Substitutions in a nanobody against a bacterial recombinase

The nanobody covers a largely helical surface of the recombinase, where aromatic and acidic side chains lie beside a stretch of loop. Every structure and every effect on binding described here comes from computation rather than experiment.

Target sequence: MMPYEEFEKRSEEIRAENKVLLEGFEKWLLATGLKEKTIKKHVQNVDFYINDYLLYDDCTHAKDGVPLLNGFFNWFFPRKAMWSSKASTKETVASLKKFYKCLAEAGIVGAADYQFLLSEIKHEMPEWLENYSDECRW

Starting nanobody: QVQLVESGGALVQPGGSLRLSCAASGFTYSIKSMRWYRQAPGKEREWVAGMLLRKGITSYEDSVKGRFTISRDDARNTVYLQMNSLKPEDTAVYYCNVGSRRQYWGQGTQVTVSS

Computed backbone of the complex, before any changes:
């Protein structure tokens, strides 16, 4: 159990790390030929995941966030993001795939770990989208 | 109260086999996936294998593919890692990991492959 003061200090350190990662991700996206508006959207989506979610209850580094997508899309996003919807879920998934691809190319996340993440997304995404079905909204 | 406990680590000779267990308890909602990691002294923790629990889909890091197999026992809320044809390079502390709302890690179990 981490004291609040220690949690706050570690979170601040990780936020600084995340700023660098997001700047690198932005440059990586630019090299792929995407328009600036689209790049900004991807960076914002990833920012929410690695800062708002991964630092919500714990001091989780962005590279260690691969196992946490189910918690995000089944619990955090529907409850904490006022803009959450089927559409924004799909957009955020696309952003996270790009982000972790960027980290895998940089050697920060293992290539096989990234491939398992892609398999997880493929098989779990139908359930994530059901959070916004008219039949199962709440 | 949420707990993951790894067991089954031991000292074995090259070519030997071990089965690791990861027992989960205290979870109030369904666990969707489980991952095995390992960390050798002085090295970064690396992903070894993972399982999507609902559909039973498994995946393996290339260096263990064909030698390691994940299986599960739903009645015991336990996942296993069967490790065959062990090599000295497999020497590490093995951890199971569950990611849900938070990440949960076991304390790890030591596997040593040595003559």

Numbering is sequential along each chain, not by an antibody scheme. Substitutions are always in the nanobody. Each design is built on and compared with the working design, the best so far, which begins as the starting nanobody.

1. R35Q/G99R alters Arg35 in CDR1, which rests against target Pro67 and Phe116 and forms a salt bridge with Glu120, and Gly99 in CDR3, which grazes Pro67 and Leu68. Predicted binding is far weaker, with no reliable pose. Glutamine cannot form a salt bridge, and arginine may crowd the space at 99.

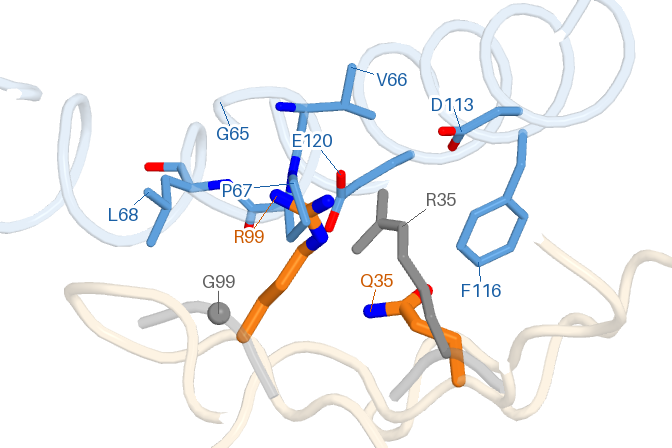
R35Q/G99R overlaid on the earlier pose near Pro67, Phe116 and Glu120, with old side chains gray, new ones orange and target residues blue. Only one of the repeated predictions is pictured each time, with dashes for its possible hydrogen bonds; the text goes by what most predictions agree on, which may be fewer bonds.

2. R35H/G50S/L52F changes Arg35 and two CDR2 residues: Gly50, at the edge of target Phe116, and Leu52, against Phe116, Ser119, Glu120 and His123. The design is predicted to bind much worse. His35 keeps only Phe116, Ser50 adds little, and Phe52 shifts toward Glu124. Nanobody Ser33 also loses its hydrogen bond to Glu120, so polar contacts gained elsewhere apparently cannot make up for leaving this glutamate unpaired.

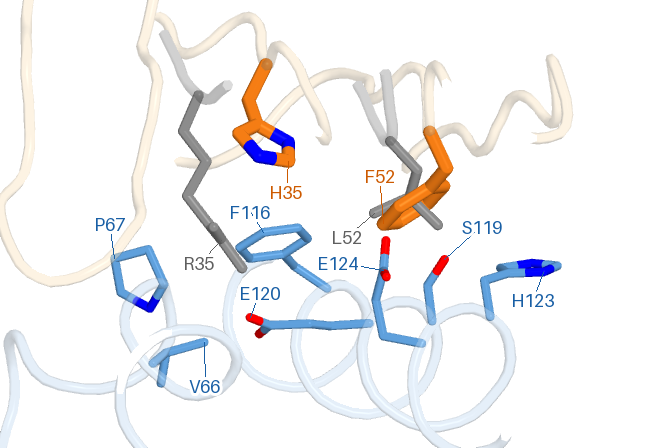
R35H and L52F beside target Phe116, Glu120 and His123.

3. S59D/S100T replaces CDR2 Ser59, which lies against target Phe116, and CDR3 Ser100, whose backbone hydrogen-bonds to Tyr53. This design is predicted to bind more tightly and becomes the working design. Asp59 only brushes Phe116, and Thr100 sits loosely near Tyr53, Leu68 and Gly71, so the contacts do not explain the gain.

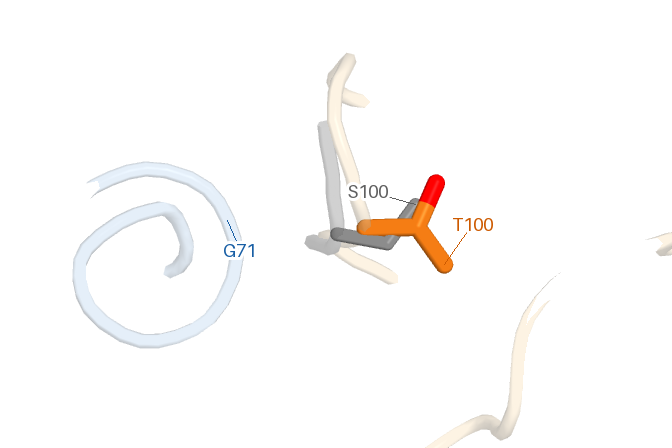
S100T near target Gly71.

4. S33Y/L52E changes CDR1 Ser33, hydrogen-bonded to target Glu120, and Leu52, which meets Phe116, Glu120 and His123. The pair is predicted to bind far more weakly and yields no dependable pose. Tyrosine may be too large, while glutamate would bring negative charge to an already acidic helix.

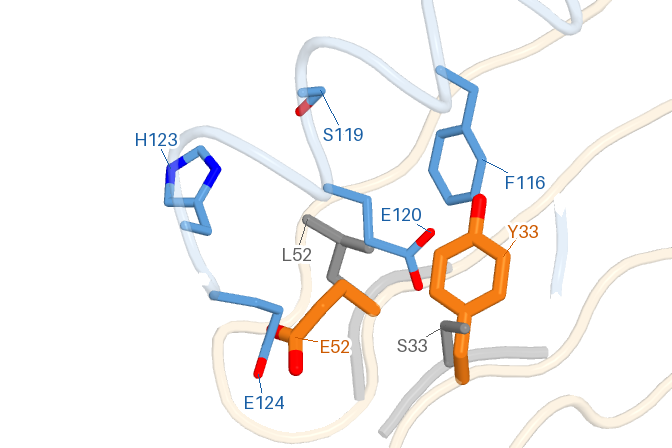
S33Y/L52E overlaid on the earlier pose beside target Phe116, Glu120 and His123.

5. S33R/G99A/R102M alters Ser33 at target Glu120, Gly99 near Pro67 and Leu68, and CDR3 Arg102, which pairs with Asp58. Much worse binding is predicted, and the placement is uncertain. Methionine gives up a salt bridge, and arginine at 33 may not fit despite its complementary charge.

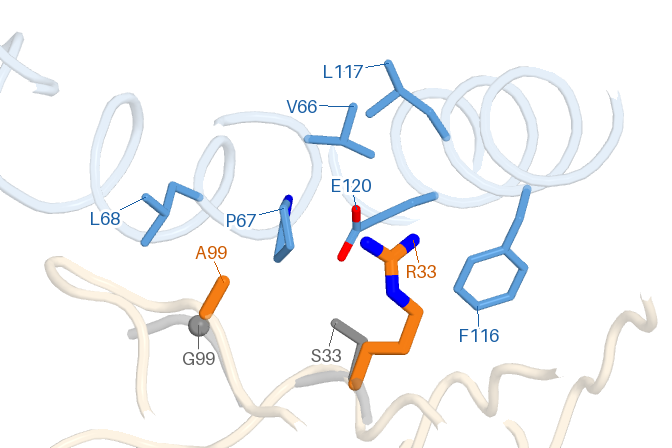
S33R and G99A overlaid on the earlier pose near target Pro67, Leu68 and Glu120.

6. K32M/R35T/G50L replaces CDR1 Lys32, which touches target Asn70 and pairs with Glu127, along with Arg35 at Glu120 and Gly50 near Phe116. The design is predicted to bind far more weakly, without a well-defined pose. Removing both positive charges probably costs much of the attraction to the acidic helix.

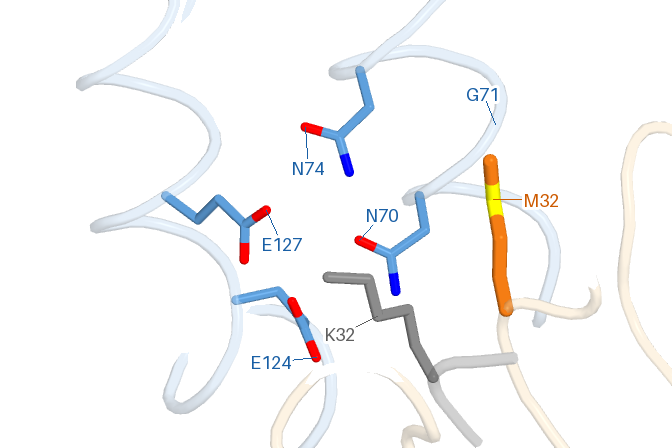
K32M near target Asn70, Glu124 and Glu127.

7. R35P/R102L exchanges the arginines that pair with target Glu120 and Asp58. Predicted binding falls sharply, and no trustworthy pose emerges. Neither replacement is charged, and proline, lacking a backbone NH, may also disturb its strand.

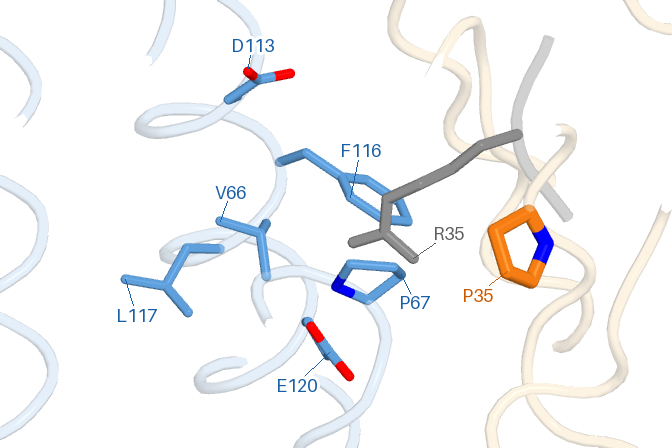
R35P near target Pro67, Phe116 and Glu120.

8. S33N/N97F changes Ser33, bonded to target Glu120, and Asn97, which lies against Pro67 at the base of CDR3. The design is predicted to bind worse. Both contacts survive. Nanobody Arg101 gains a salt bridge to Asp57 and escapes the like charge of target Arg79, while nanobody Gln103 loses a hydrogen bond to the Asp64 backbone. These mixed changes give no clear cause.

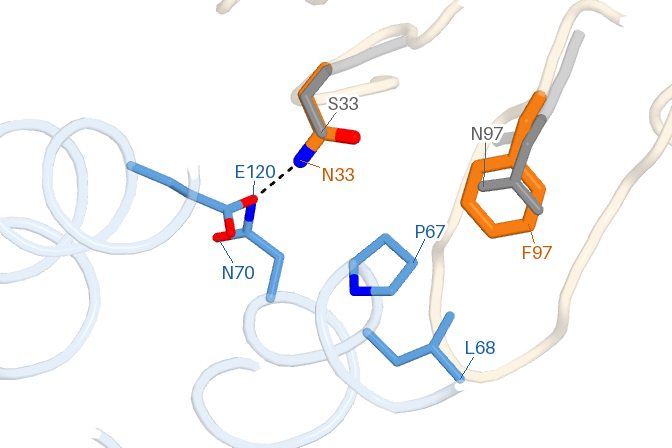
S33N/N97F with target Pro67, Leu68 and Glu120.

9. S33F/R35S/G50P replaces both nanobody residues that bond to target Glu120, plus Gly50 beside Phe116. The computed result is far weaker binding and no settled pose. Phenylalanine cannot donate a hydrogen bond, and serine is probably too short to stand in for arginine.

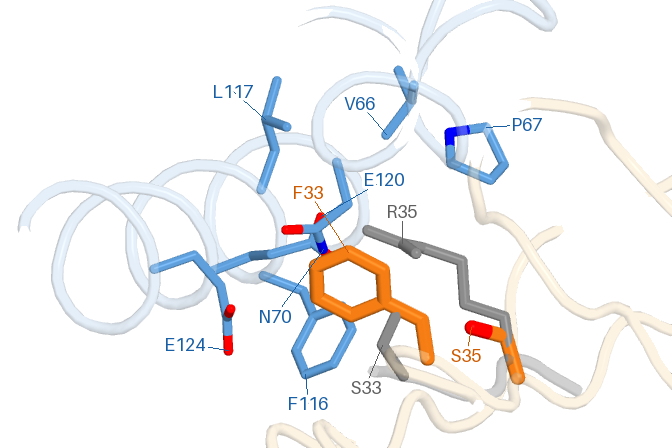
S33F and R35S overlaid on the earlier pose near target Pro67, Phe116 and Glu120.

10. R54T/R101K alters CDR2 Arg54, hydrogen-bonded to the backbone of target His123, and Arg101, which leans on Trp75 close to Arg79. This design is predicted to bind much more weakly. Lys101 still meets Trp75, but Thr54 only skims Glu124. The lost hydrogen bond and charge at 54 may matter, as may the flat guanidinium group at 101, which suits aromatic rings.

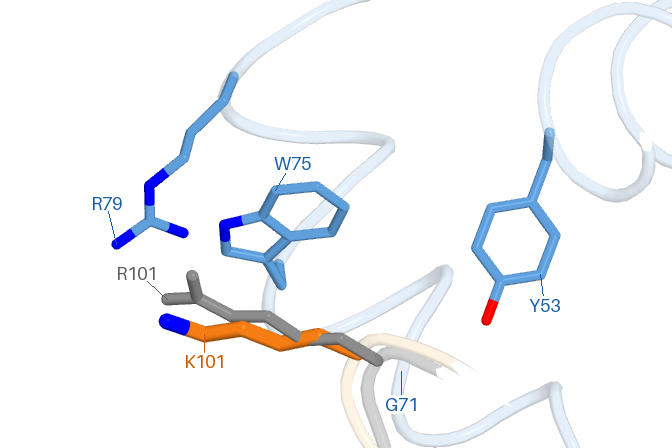
R101K near target Trp75 and Arg79.

11. Y29D/K32R/N97F changes CDR1 Tyr29, which has no lasting target contact, Lys32 at Asn70 and Glu127, and Asn97 at Pro67. Predicted to bind better, it becomes the working design. Arg32 keeps the lysine's contacts and adds a salt bridge to Glu124, while Asp29 stays off the interface. Phe97 remains on Pro67, and nanobody Arg101 and Gln103 shift much as in design 8. Arginine's ability to span neighboring carboxylates is a plausible, though not isolated, source of the gain.

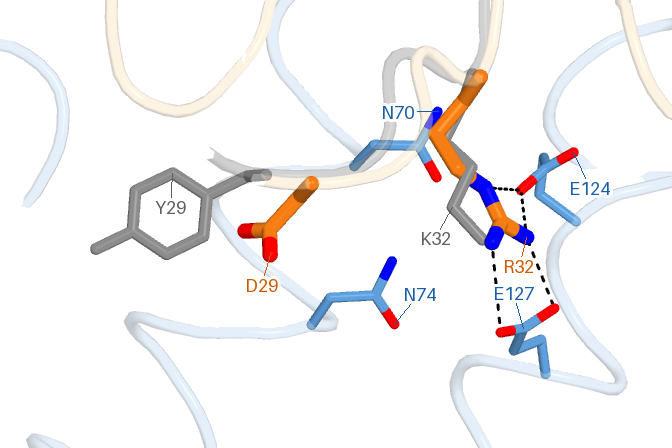
Y29D and K32R, shown with target Asn70, Glu124 and Glu127.

12. R35K/L52I makes conservative changes to Arg35, at target Pro67, Phe116 and Glu120, and Leu52, at Phe116, Glu120 and His123. The design is predicted to bind far worse. Lys35 keeps Phe116 and the salt bridge but loses Pro67, while Ile52 retains leucine's contacts and adds Ser119. So large a drop from such modest changes suggests that shape matters as well as charge at one or both positions.

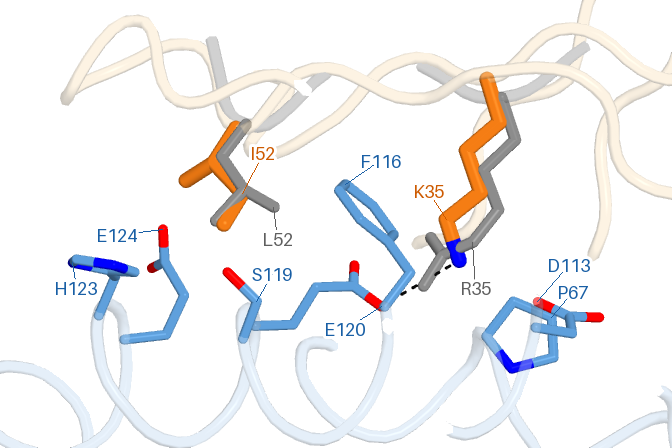
R35K/L52I beside target Pro67, Phe116, Glu120 and His123.

13. S33F/R54Y/F97L replaces Ser33, now only lightly touching target Glu120, Arg54, now paired with Glu127, and Phe97 on Pro67. Much weaker binding is predicted, with the pose unresolved. Tyrosine forfeits a salt bridge, and a bulky residue at 33 again may not fit.

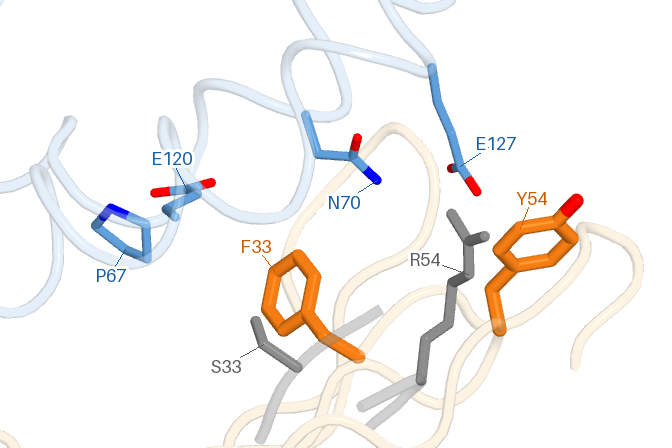
S33F and R54Y near target Glu120 and Glu127.

14. R54K/G99V changes Arg54 at target Glu127 and Gly99 near Pro67 and Leu68. The pair is predicted to bind more weakly. Val99 reaches Asn70, but Lys54 holds no persistent contact, and nanobody Arg101 lets go of Asp57. The lost salt bridges may outweigh the added packing.

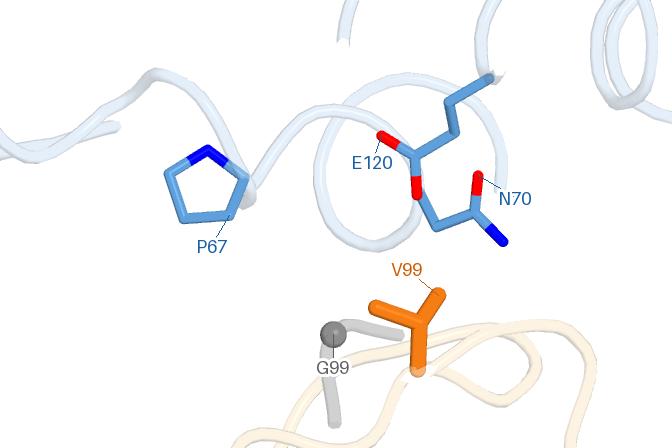
G99V near target Pro67 and Asn70, with the previous nanobody overlaid on the new pose.

15. M51L/I57M/R101A alters CDR2 Met51, marginally in contact with target Phe116, CDR2 Ile57, against His123, and Arg101, which pairs with Asp57 and lies on Gly71 and Trp75. Predicted binding is far worse, and no pose is convincing. Alanine cannot reproduce Arg101's contacts, although the CDR2 substitutions may also contribute.

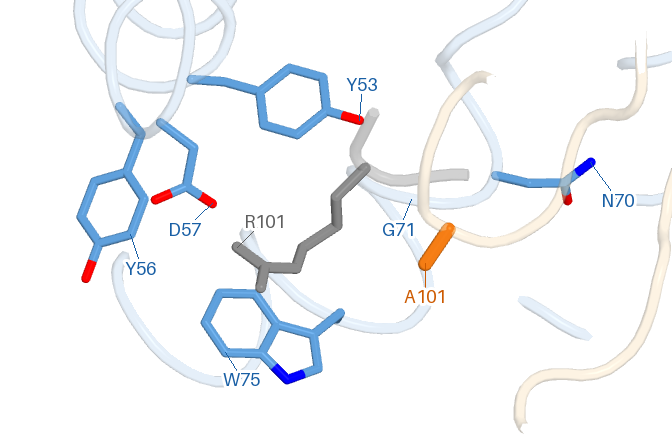
R101A overlaid on the earlier pose near target Asp57, Gly71 and Trp75.

16. D59V/G99S replaces Asp59, now against target Phe116, and Gly99 near Pro67 and Leu68. The design is predicted to bind more tightly and is carried forward. Val59 nestles against Ala112 and Phe116, while Ser99 remains a light contact. Nanobody Trp47 gains a hydrogen bond to Asp113, though Arg101 loses Asp57. Exchanging a carboxylate for a nonpolar side chain on this hydrophobic patch probably helps, but G99S may share the credit.

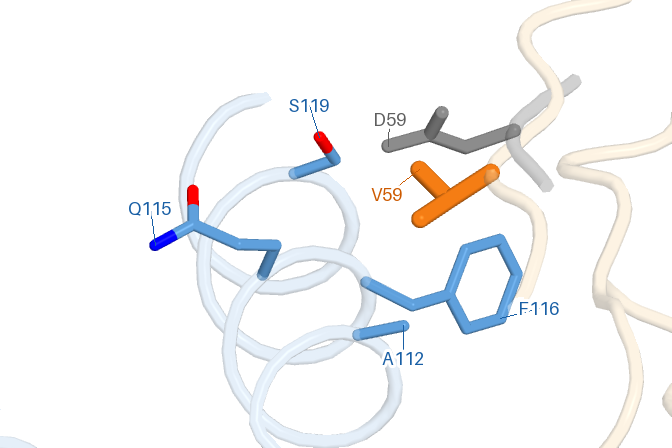
D59V beside target Ala112 and Phe116.

Design 16 is the best overall. It carries Y29D/K32R/S59V/N97F/G99S/S100T, has a confidently modelled interface, and is predicted to bind far better than the starting nanobody.

Final nanobody: QVQLVESGGALVQPGGSLRLSCAASGFTDSIRSMRWYRQAPGKEREWVAGMLLRKGITVYEDSVKGRFTISRDDARNTVYLQMNSLKPEDTAVYYCFVSTRRQYWGQGTQVTVSS

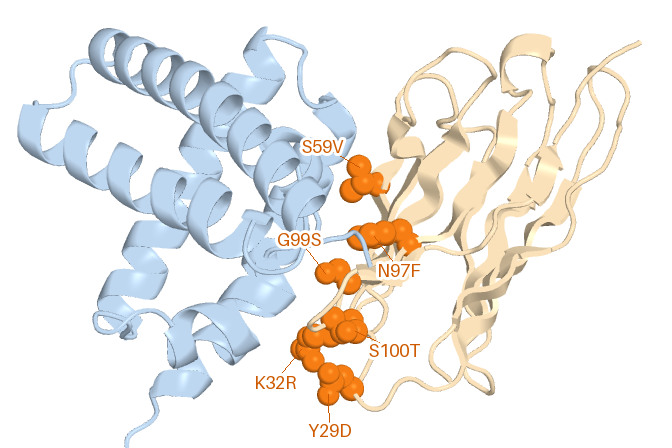
The final complex, with the target pale blue, the nanobody pale orange and side chains that differ from the start as orange spheres.

Because substitutions always came in groups, preferences at single positions are inferences. Along the target's acidic helix, the predictions favor arginines: nanobody Arg35 for Glu120, Arg32 for Glu124 and Glu127, and Arg54 for Glu127. Small, polar Ser33 gives Glu120 further support. The target patch formed by Ala112, Phe116 and His123 suits the nonpolar side chains of nanobody Trp47, Leu52, Ile57 and Val59. In CDR3, Phe97 covers target Pro67 and Arg101 covers Trp75, while position 99 accommodates glycine or serine.

The predictions argue against enlarging Ser33, replacing Leu52 or Gly50, and giving up the arginines at 35, 54, 101 or 102. Every design that did so is predicted to bind worse, even those in which lysine preserves an arginine's charge.